Q: A loop tryptophan of this Mycoplasmatota PARCEL domain-containing protein meets all three helices of a 65-residue minibinder.

Target: MFETWVIIQDQIYNVDQTECLQIGYFLDKKANKVQIIEFLPTTKKVPNVLPKEITSLSFAFQGNKNEFIDGIQYWDTSNITDMNHMFYWCFDFNQDISMWNTSNVTNMQSMFSWTSSFNQDISKWDVSNVLNMKNMFYTADKFNQDLSNWNVLKVKREFQNIGFVNPNWKSEHQPKFNKVIS

Starting binder: MGKFLDRLIRKLREASPDPDEDINVLIMKFLEKHGLDPKKPSTDEMNRRVRQAFAEQFGPDNEPD

The two are predicted to dock like this:
Amino acid sequence: MFETWVIIQDQIYNVDQTECLQIGYFLDKKANKVQIIEFLPTTKKVPNVLPKEITSLSFAFQGNKNEFIDGIQYWDTSNITDMNHMFYWCFDFNQDISMWNTSNVTNMQSMFSWTSSFNQDISKWDVSNVLNMKNMFYTADKFNQDLSNWNVLKVKREFQNIGFVNPNWKSEHQPKFNKVIS
Amino acid sequence: MGKFLDRLIRKLREASPDPDEDINVLIMKFLEKHGLDPKKPSTDEMNRRVRQAFAEQFGPDNEPD
């Protein structure tokens, strides 16, 4: 049997599936990326230490049911290059993650898509290496932080549509893609 | 695993007259067709409403998560 990915570390949960006891991750051989194993939607708590081998948090908390996931506030994200869909379909999620190091992230596609409660101040994130923000805030219905100072120069034109955003989010507080002639 | 969302997306693409349409737009149209307001529910409530709407439109989803 030939597989395109290989489990490096198994994910382990407590009995009621609310606490991840060991972060799981796998090597995607085609992408040559080490990716986290997606957490169960019931997860309320994770280990404080993010394995340094992980470079992709793609879909990590898709569909999570909780407002707060204890442990992620301590994660060292400096090696992460991919956060696409990380909180996709997380209607209750609203945790302060402003301390995360995003300086090596290149993909934030749909990261907060369908997050109807999220409104934390991420204006200080270094997004200068991000190439893709497509649908990042699609139906992020409460999000209205001032992101006008984000350096979005590397975001490719085809990926600048951040989605169907909160109608109360003032346009002057949205990322300024106007440096790119359309 | 929480593969229901994947199955919904697949069904919406199969039913769409525009195969290149953004999947988030397809989901929004599905919610509108079934009178679901995306702005208010918890994740659990939205998942319950969407599964009900799926059954109305495509028949029951008998696949395990």
């Amino acid at each position: 049997m030939f597989e395109t990915w290989v489990i490096i570390q198994d994910q382990i949960y407590n009995v009621d599936q609310t606490e991840c006891l060991q972060i799981g991750y796998f090597l995607d051989k085609k992408a040559n990326k080490v990716q986290i194993i997606e957490f169960l939607p019931t997860t309320k708590k994770v280990p404080n230490v993010l394995p340094k081998e992980i470079t992709s948090l793609s879909f990590a908390f898709q569909g999570n049911k909780n407002e707060f996931i204890d442990g992620i506030q301590y994660w060292d994200t400096s090696n992460i290059t991919d956060m696409n869909h990380m909180f996709y379909w997380c209607f209750d999620f609203n945790q302060d993650i402003s301390m995360w190091n995003t300086s090596n992230v290149t993909n934030m596609q749909s990261m907060f898509s369908w997050t109807s409660s999220f409104n934390q101040d991420i204006s200080k994130w270094d997004v200068s290496n991000v190439l893709n923000m497509k649908n990042m805030f699609y139906t992020a219905d409460k999000f209205n932080q001032d992101l006008s100072n984000w350096n979005v120069l590397k975001v490719k034109r085809e990926f600048q549509n951040i989605g169907f955003v909160n109608p109360n989010w003032k346009s002057e507080h949205q990322p300024k893609f106007n440096k790119v002639i359309s | 695993m929480g593969k229901f969302l994947d199955r919904l997306i697949r069904k919406l693409r199969e039913a769409s007259p525009d195969p290149d349409e953004d999947i988030n737009v397809l989901i929004m149209k599905f919610l509108e067709k079934h009178g679901l307001d995306p702005k208010k529910p918890s994740t659990d409530e939205m998942n319950r409403r969407v599964r009900q709407a799926f059954a109305e439109q495509f028949g029951p989803d008998n696949e395990p998560d």

How is each change judged?

A: Structures and binding effects alike are computed from a model of the interface, not measured. Each round alters the template, the best binder so far. Changed positions are the binder's, and the residues they touch, like that tryptophan, W89, are the target's.

Q: The first round changes I to R at position 9, in helix 1, which has no steady target contact. Does that undermine the template?

A: Yes, predicted binding weakens. No reliable pose emerges, so contacts cannot explain why.

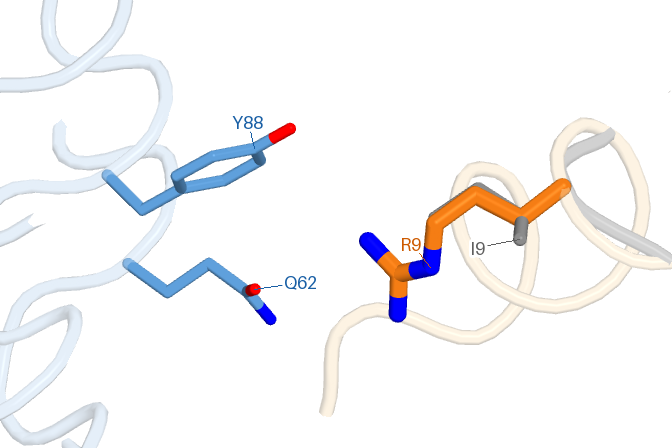
I to R at position 9, overlaid on the template's pose, with the old side chain gray, the new orange, and target Q62 and Y88 blue. Only one of the repeated predictions is pictured each time, with dashes for its possible hydrogen bonds; the discussion ignores those that don't recur across predictions.

Q: Next come M to S at position 1, V to S at 25 and L to E at 31. M1 has no steady partner, V25 grazes Y138, and L31 rests against W114. Improvement or regression?

A: A large predicted regression, with no dependable pose. A carboxylate probably suits the tryptophan's face poorly, though that change isn't isolated.

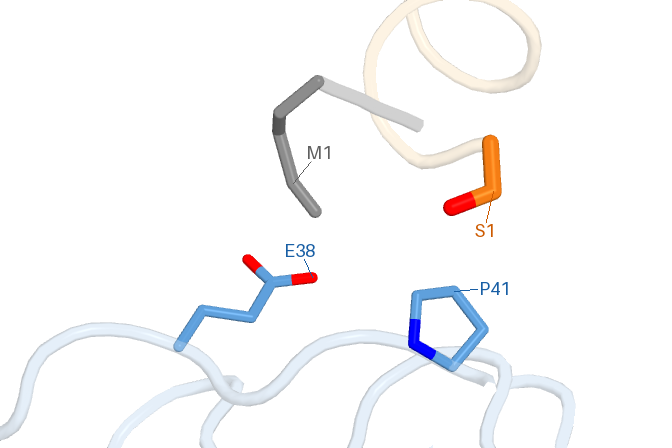
M to S at position 1, overlaid on the template's pose near target E38 and P41.

Q: Is it likely to hurt to change N to E at position 24, P to S at 41 and S to V at 42? N24, in helix 2, hydrogen-bonds to Y88, S113 and W114 and leans on Y138. The two loop residues only skim the target around F91.

A: Yes, it likely hurts, and the model cannot place the binder confidently. Glutamate is longer than asparagine and lacks its hydrogen-bond donor, which may disrupt that network, but the loop changes could contribute.

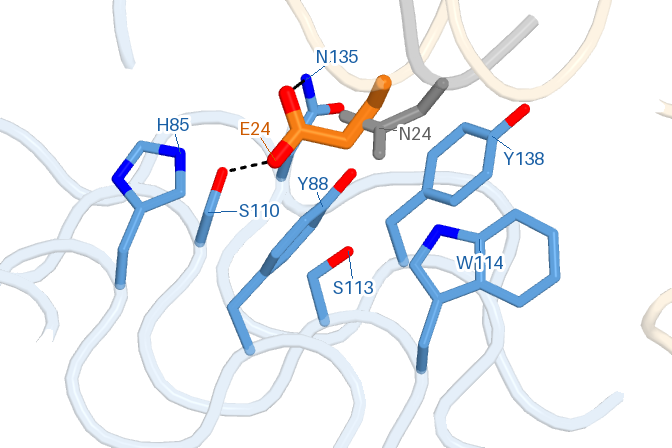
N to E at position 24, among target Y88, S113, W114 and Y138.

Q: Does T to V at position 43 outperform the template? This helix 3 threonine touches K65 and F91, hydrogen-bonding to F91's backbone and, through its own backbone, to D92.

A: No, it is predicted to underperform, leaving the pose uncertain. Valine is similar in shape, so the missing hydroxyl is the likely cause.

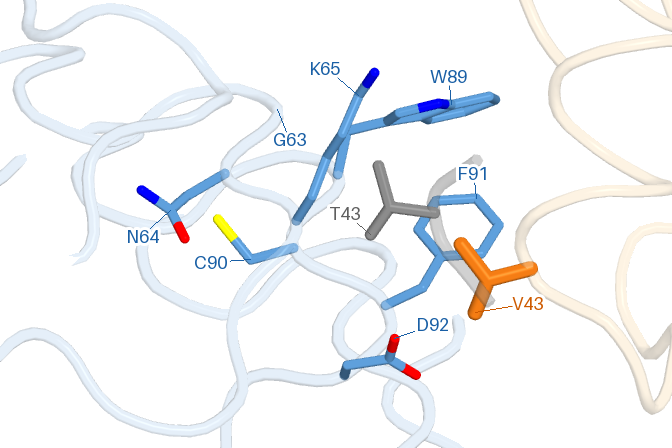
T to V at position 43, beside target K65, F91 and D92.

Q: Does V to E at position 25, where helix 2 just brushes Y138, undermine the template?

A: No, it builds on it in the prediction and becomes the template. E25 lies against Y138 and hydrogen-bonds to it, suggesting that a longer, polar side chain makes better use of the tyrosine.

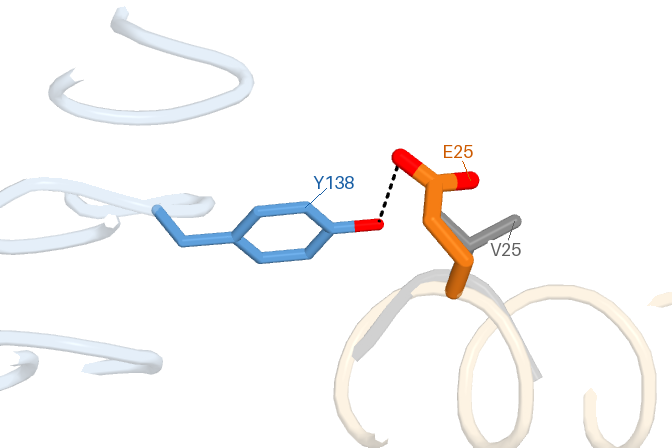
V to E at position 25, beside target Y138.

Q: Now take L to M at position 5, D to F at 6 and K to F at 40. L5 sits against Q62, Y88 and W89, and D6 grazes Q62. K40 touches F91, W114 and S116 and salt-bridges to D141. Improvement or regression?

A: A large computed regression, without a trustworthy pose. Losing the salt bridge or disturbing helix 1's fit could each be responsible.

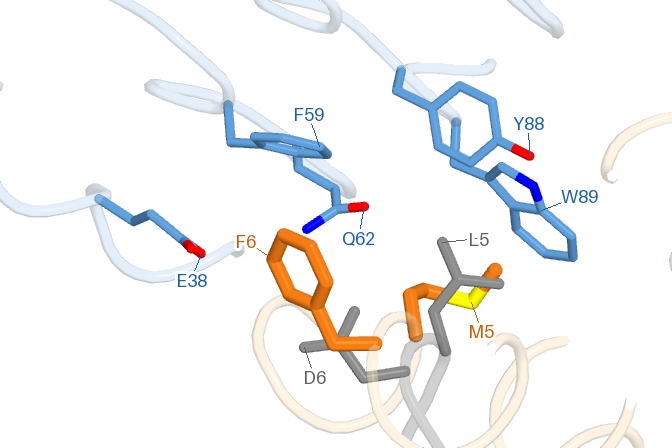
L to M at position 5 and D to F at 6, near target Q62, Y88 and W89.

Q: Are K to R at position 11 and I to E at 23 likely to hurt? K11 has no steady contact, and I23 scarcely reaches Y88.

A: No, they are expected to help, and both carry forward. E23 touches and hydrogen-bonds to H85, while binder N24 and M28 gain packing against Y88 and Y138 respectively. With R11 still unengaged, the glutamate-histidine pairing is the likelier, though unproven, explanation.

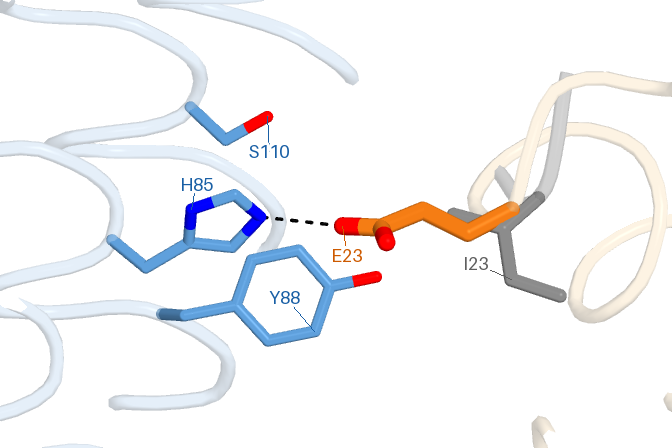
I to E at position 23, near target H85, Y88 and S110.

Q: Does combining M to F at position 46, R to Q at 49 and P to D at 64 outperform the template? Only M46, in helix 3, has steady contacts, with W89 and F91.

A: Yes, it outperforms in the model, and all three stay. F46 keeps both partners, and its ring may fit these aromatics better, though the credit can't be divided. Binder P38 shifts from W114 to F91, while T43 loses its K65 contact and its bond to F91's backbone.

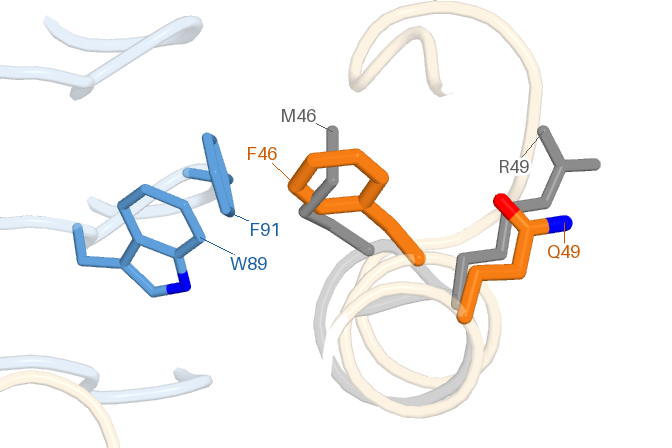
M to F at position 46 and R to Q at 49, with target W89 and F91.

Q: I to R at position 9 returns, with R to Q at 13 and P to V at 41. I9 now grazes Y88, and the others lack steady partners. Does this undermine the template?

A: No, predicted binding improves, making this the template. R9 hydrogen-bonds to Q62, Q13 and V41 remain unengaged, and binder K39 loses its packing against D141. Since this arginine fares worse alone in the starting binder, its value presumably depends on the accompanying or earlier changes.

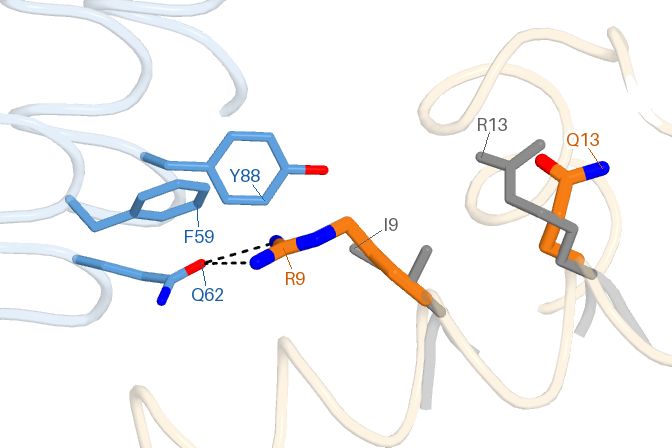
I to R at position 9 and R to Q at 13, with target F59, Q62 and Y88.

Q: Is A to V at position 55, a helix 3 site without steady contacts, an improvement or a regression?

A: Neither. It is predicted to be on par, and the template stands. Valine finds no partner either, which probably explains the tie.

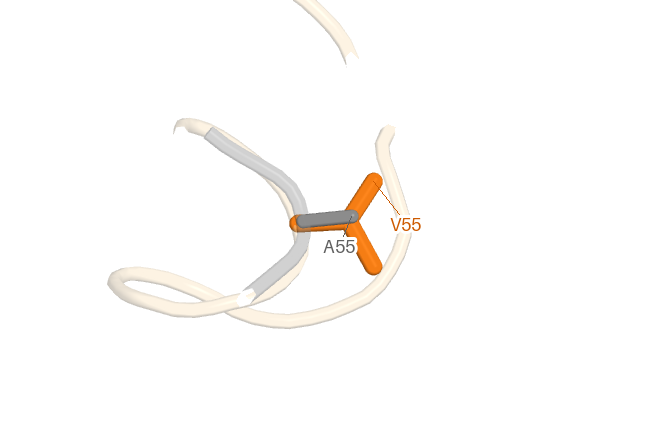
A to V at position 55, with no target residue close enough to draw.

Q: Is I to V at position 27 likely to hurt? This helix 2 isoleucine nestles against W89 and W114.

A: Yes, the predicted harm is large, and no convincing pose remains. Removing even one carbon may leave the packing against the tryptophans too loose.

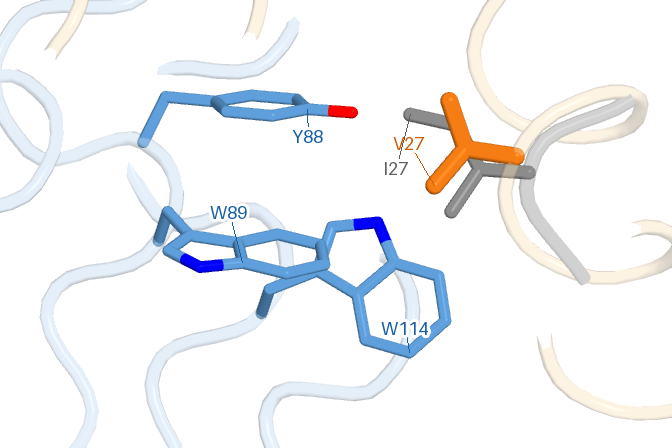
I to V at position 27, overlaid on the template's pose near target Y88, W89 and W114.

Q: Consider L to N at position 5, D to H at 6 and I to F at 27. L5 touches Q62 and W89, D6 hydrogen-bonds to Q62 near the like-charged E38, and I27 meets both tryptophans. Does this outperform the template?

A: No, it underperforms in the model. N5 and F27 keep those partners, while H6 bonds to E38 and Q62 and touches F59. Binder L8 and R9 gain packing, but G2 and R9 lose their bonds to Q62, and D22 its salt bridge to K134. The bulkier ring or the polar asparagine may unsettle the fit.

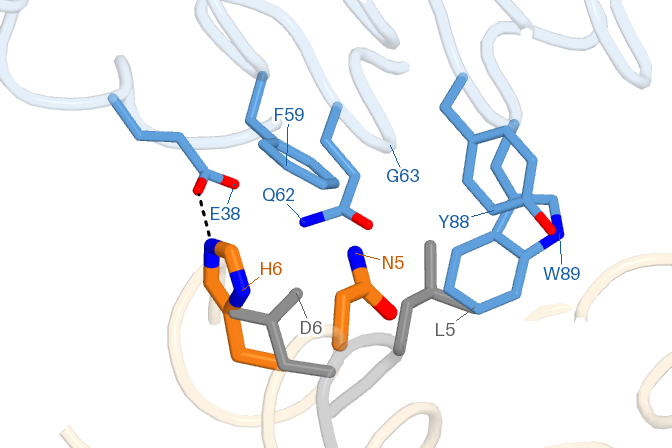
L to N at position 5 and D to H at 6, near target E38, F59, Q62 and W89.

Q: Does I to Y at position 27 alone, against those same tryptophans, undermine the template?

A: Yes, severely in the prediction, with no secure pose. As smaller and larger replacements both lose ground, the site seems to need isoleucine's particular shape.

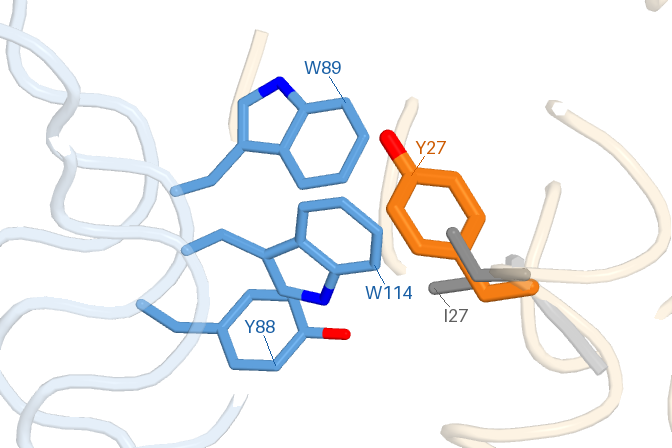
I to Y at position 27, overlaid on the template's pose near target Y88, W89 and W114.

Q: What about K to G at position 39, a loop residue that just skims D141? Improvement or regression?

A: Neither. Computed binding is about level, and the template keeps lysine. Glycine makes no steady contact, suggesting that the faint touch adds little.

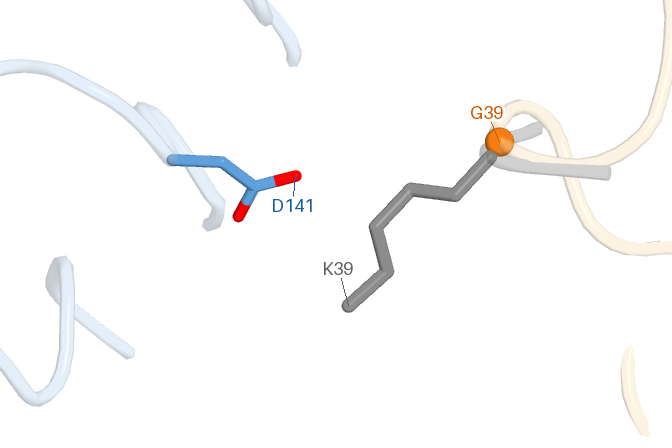
K to G at position 39, near target D141.

Q: Would L to K at position 31 and N to I at 47 hurt? L31 lies against W114, and N47 hydrogen-bonds to W89.

A: Yes, they are expected to hurt greatly, and the pose becomes unreliable. Lysine brings charge to a hydrophobic contact, and isoleucine's side chain cannot hydrogen-bond. Either could be to blame.

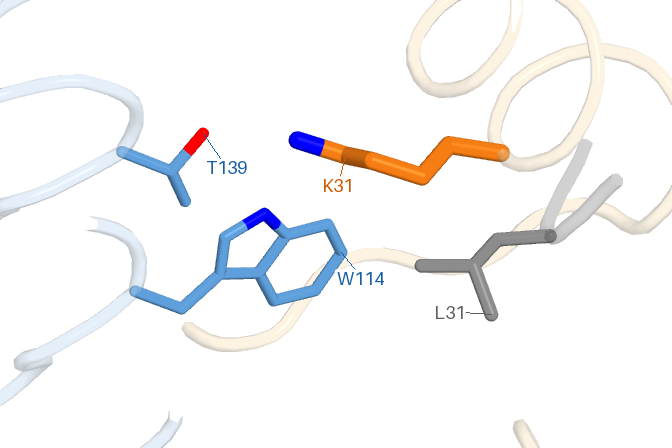
L to K at position 31, near target W114 and T139.

Q: Take D to A at position 6, N to S at 24 and D to H at 44. D6 bonds to Q62, N24 to Y88, W114 and, by its backbone, Y138, while D44 salt-bridges to K65. Does this outperform the template?

A: No, it falls far behind in the prediction, with no settled pose. Stripping polar anchors from all three helices is the probable cause, though their shares are unknown.

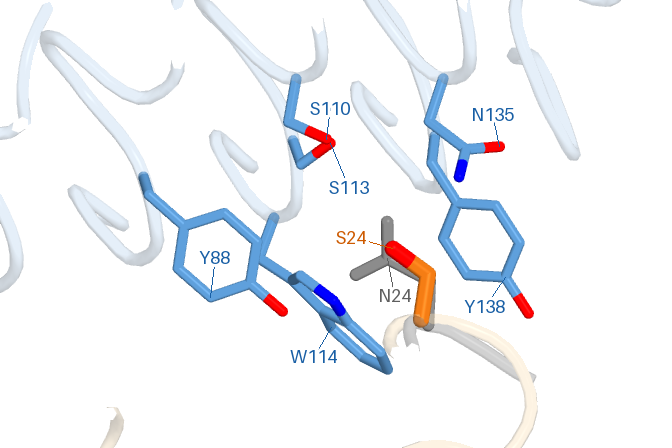
N to S at position 24, overlaid on the template's pose among target Y88, W114 and Y138.

Q: Which design comes out best?

A: The template from round nine, predicted to bind far better than the start. It carries R9, R11, Q13, E23, E25, V41, F46, Q49 and D64.

Final binder: MGKFLDRLRRRLQEASPDPDEDENELIMKFLEKHGLDPKKVSTDEFNRQVRQAFAEQFGPDNEDD

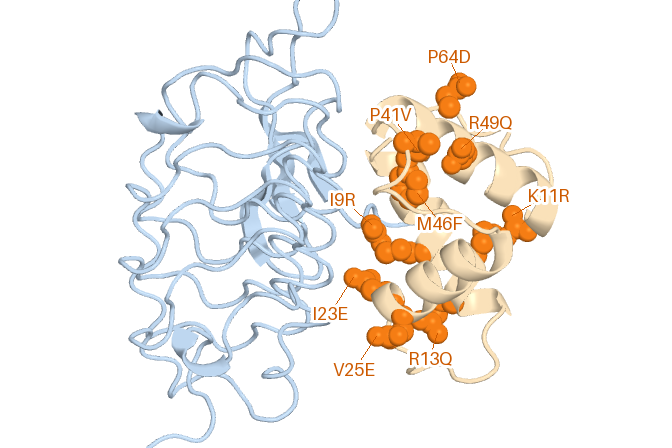
The final complex, with the target pale blue, the binder pale orange and changed side chains as orange spheres.

Q: So what does this target want?

A: The predictions favor closely fitted hydrophobic side chains against its aromatic loops: binder L5, I27, M28, L31 and F46 over target W89, F91, W114 and Y138. Among polar contacts, they favor keeping the binder's asparagines at 24 and 47, threonine at 43 and aspartate at 44. They also favor glutamates at 23 and 25 facing target H85 and Y138 and, depending on context, arginine at 9 facing Q62.

They disfavor resizing binder I27 or removing T43's hydroxyl. On the weaker evidence of combined changes, they also disfavor charge at position 31 and replacing L5 or N24.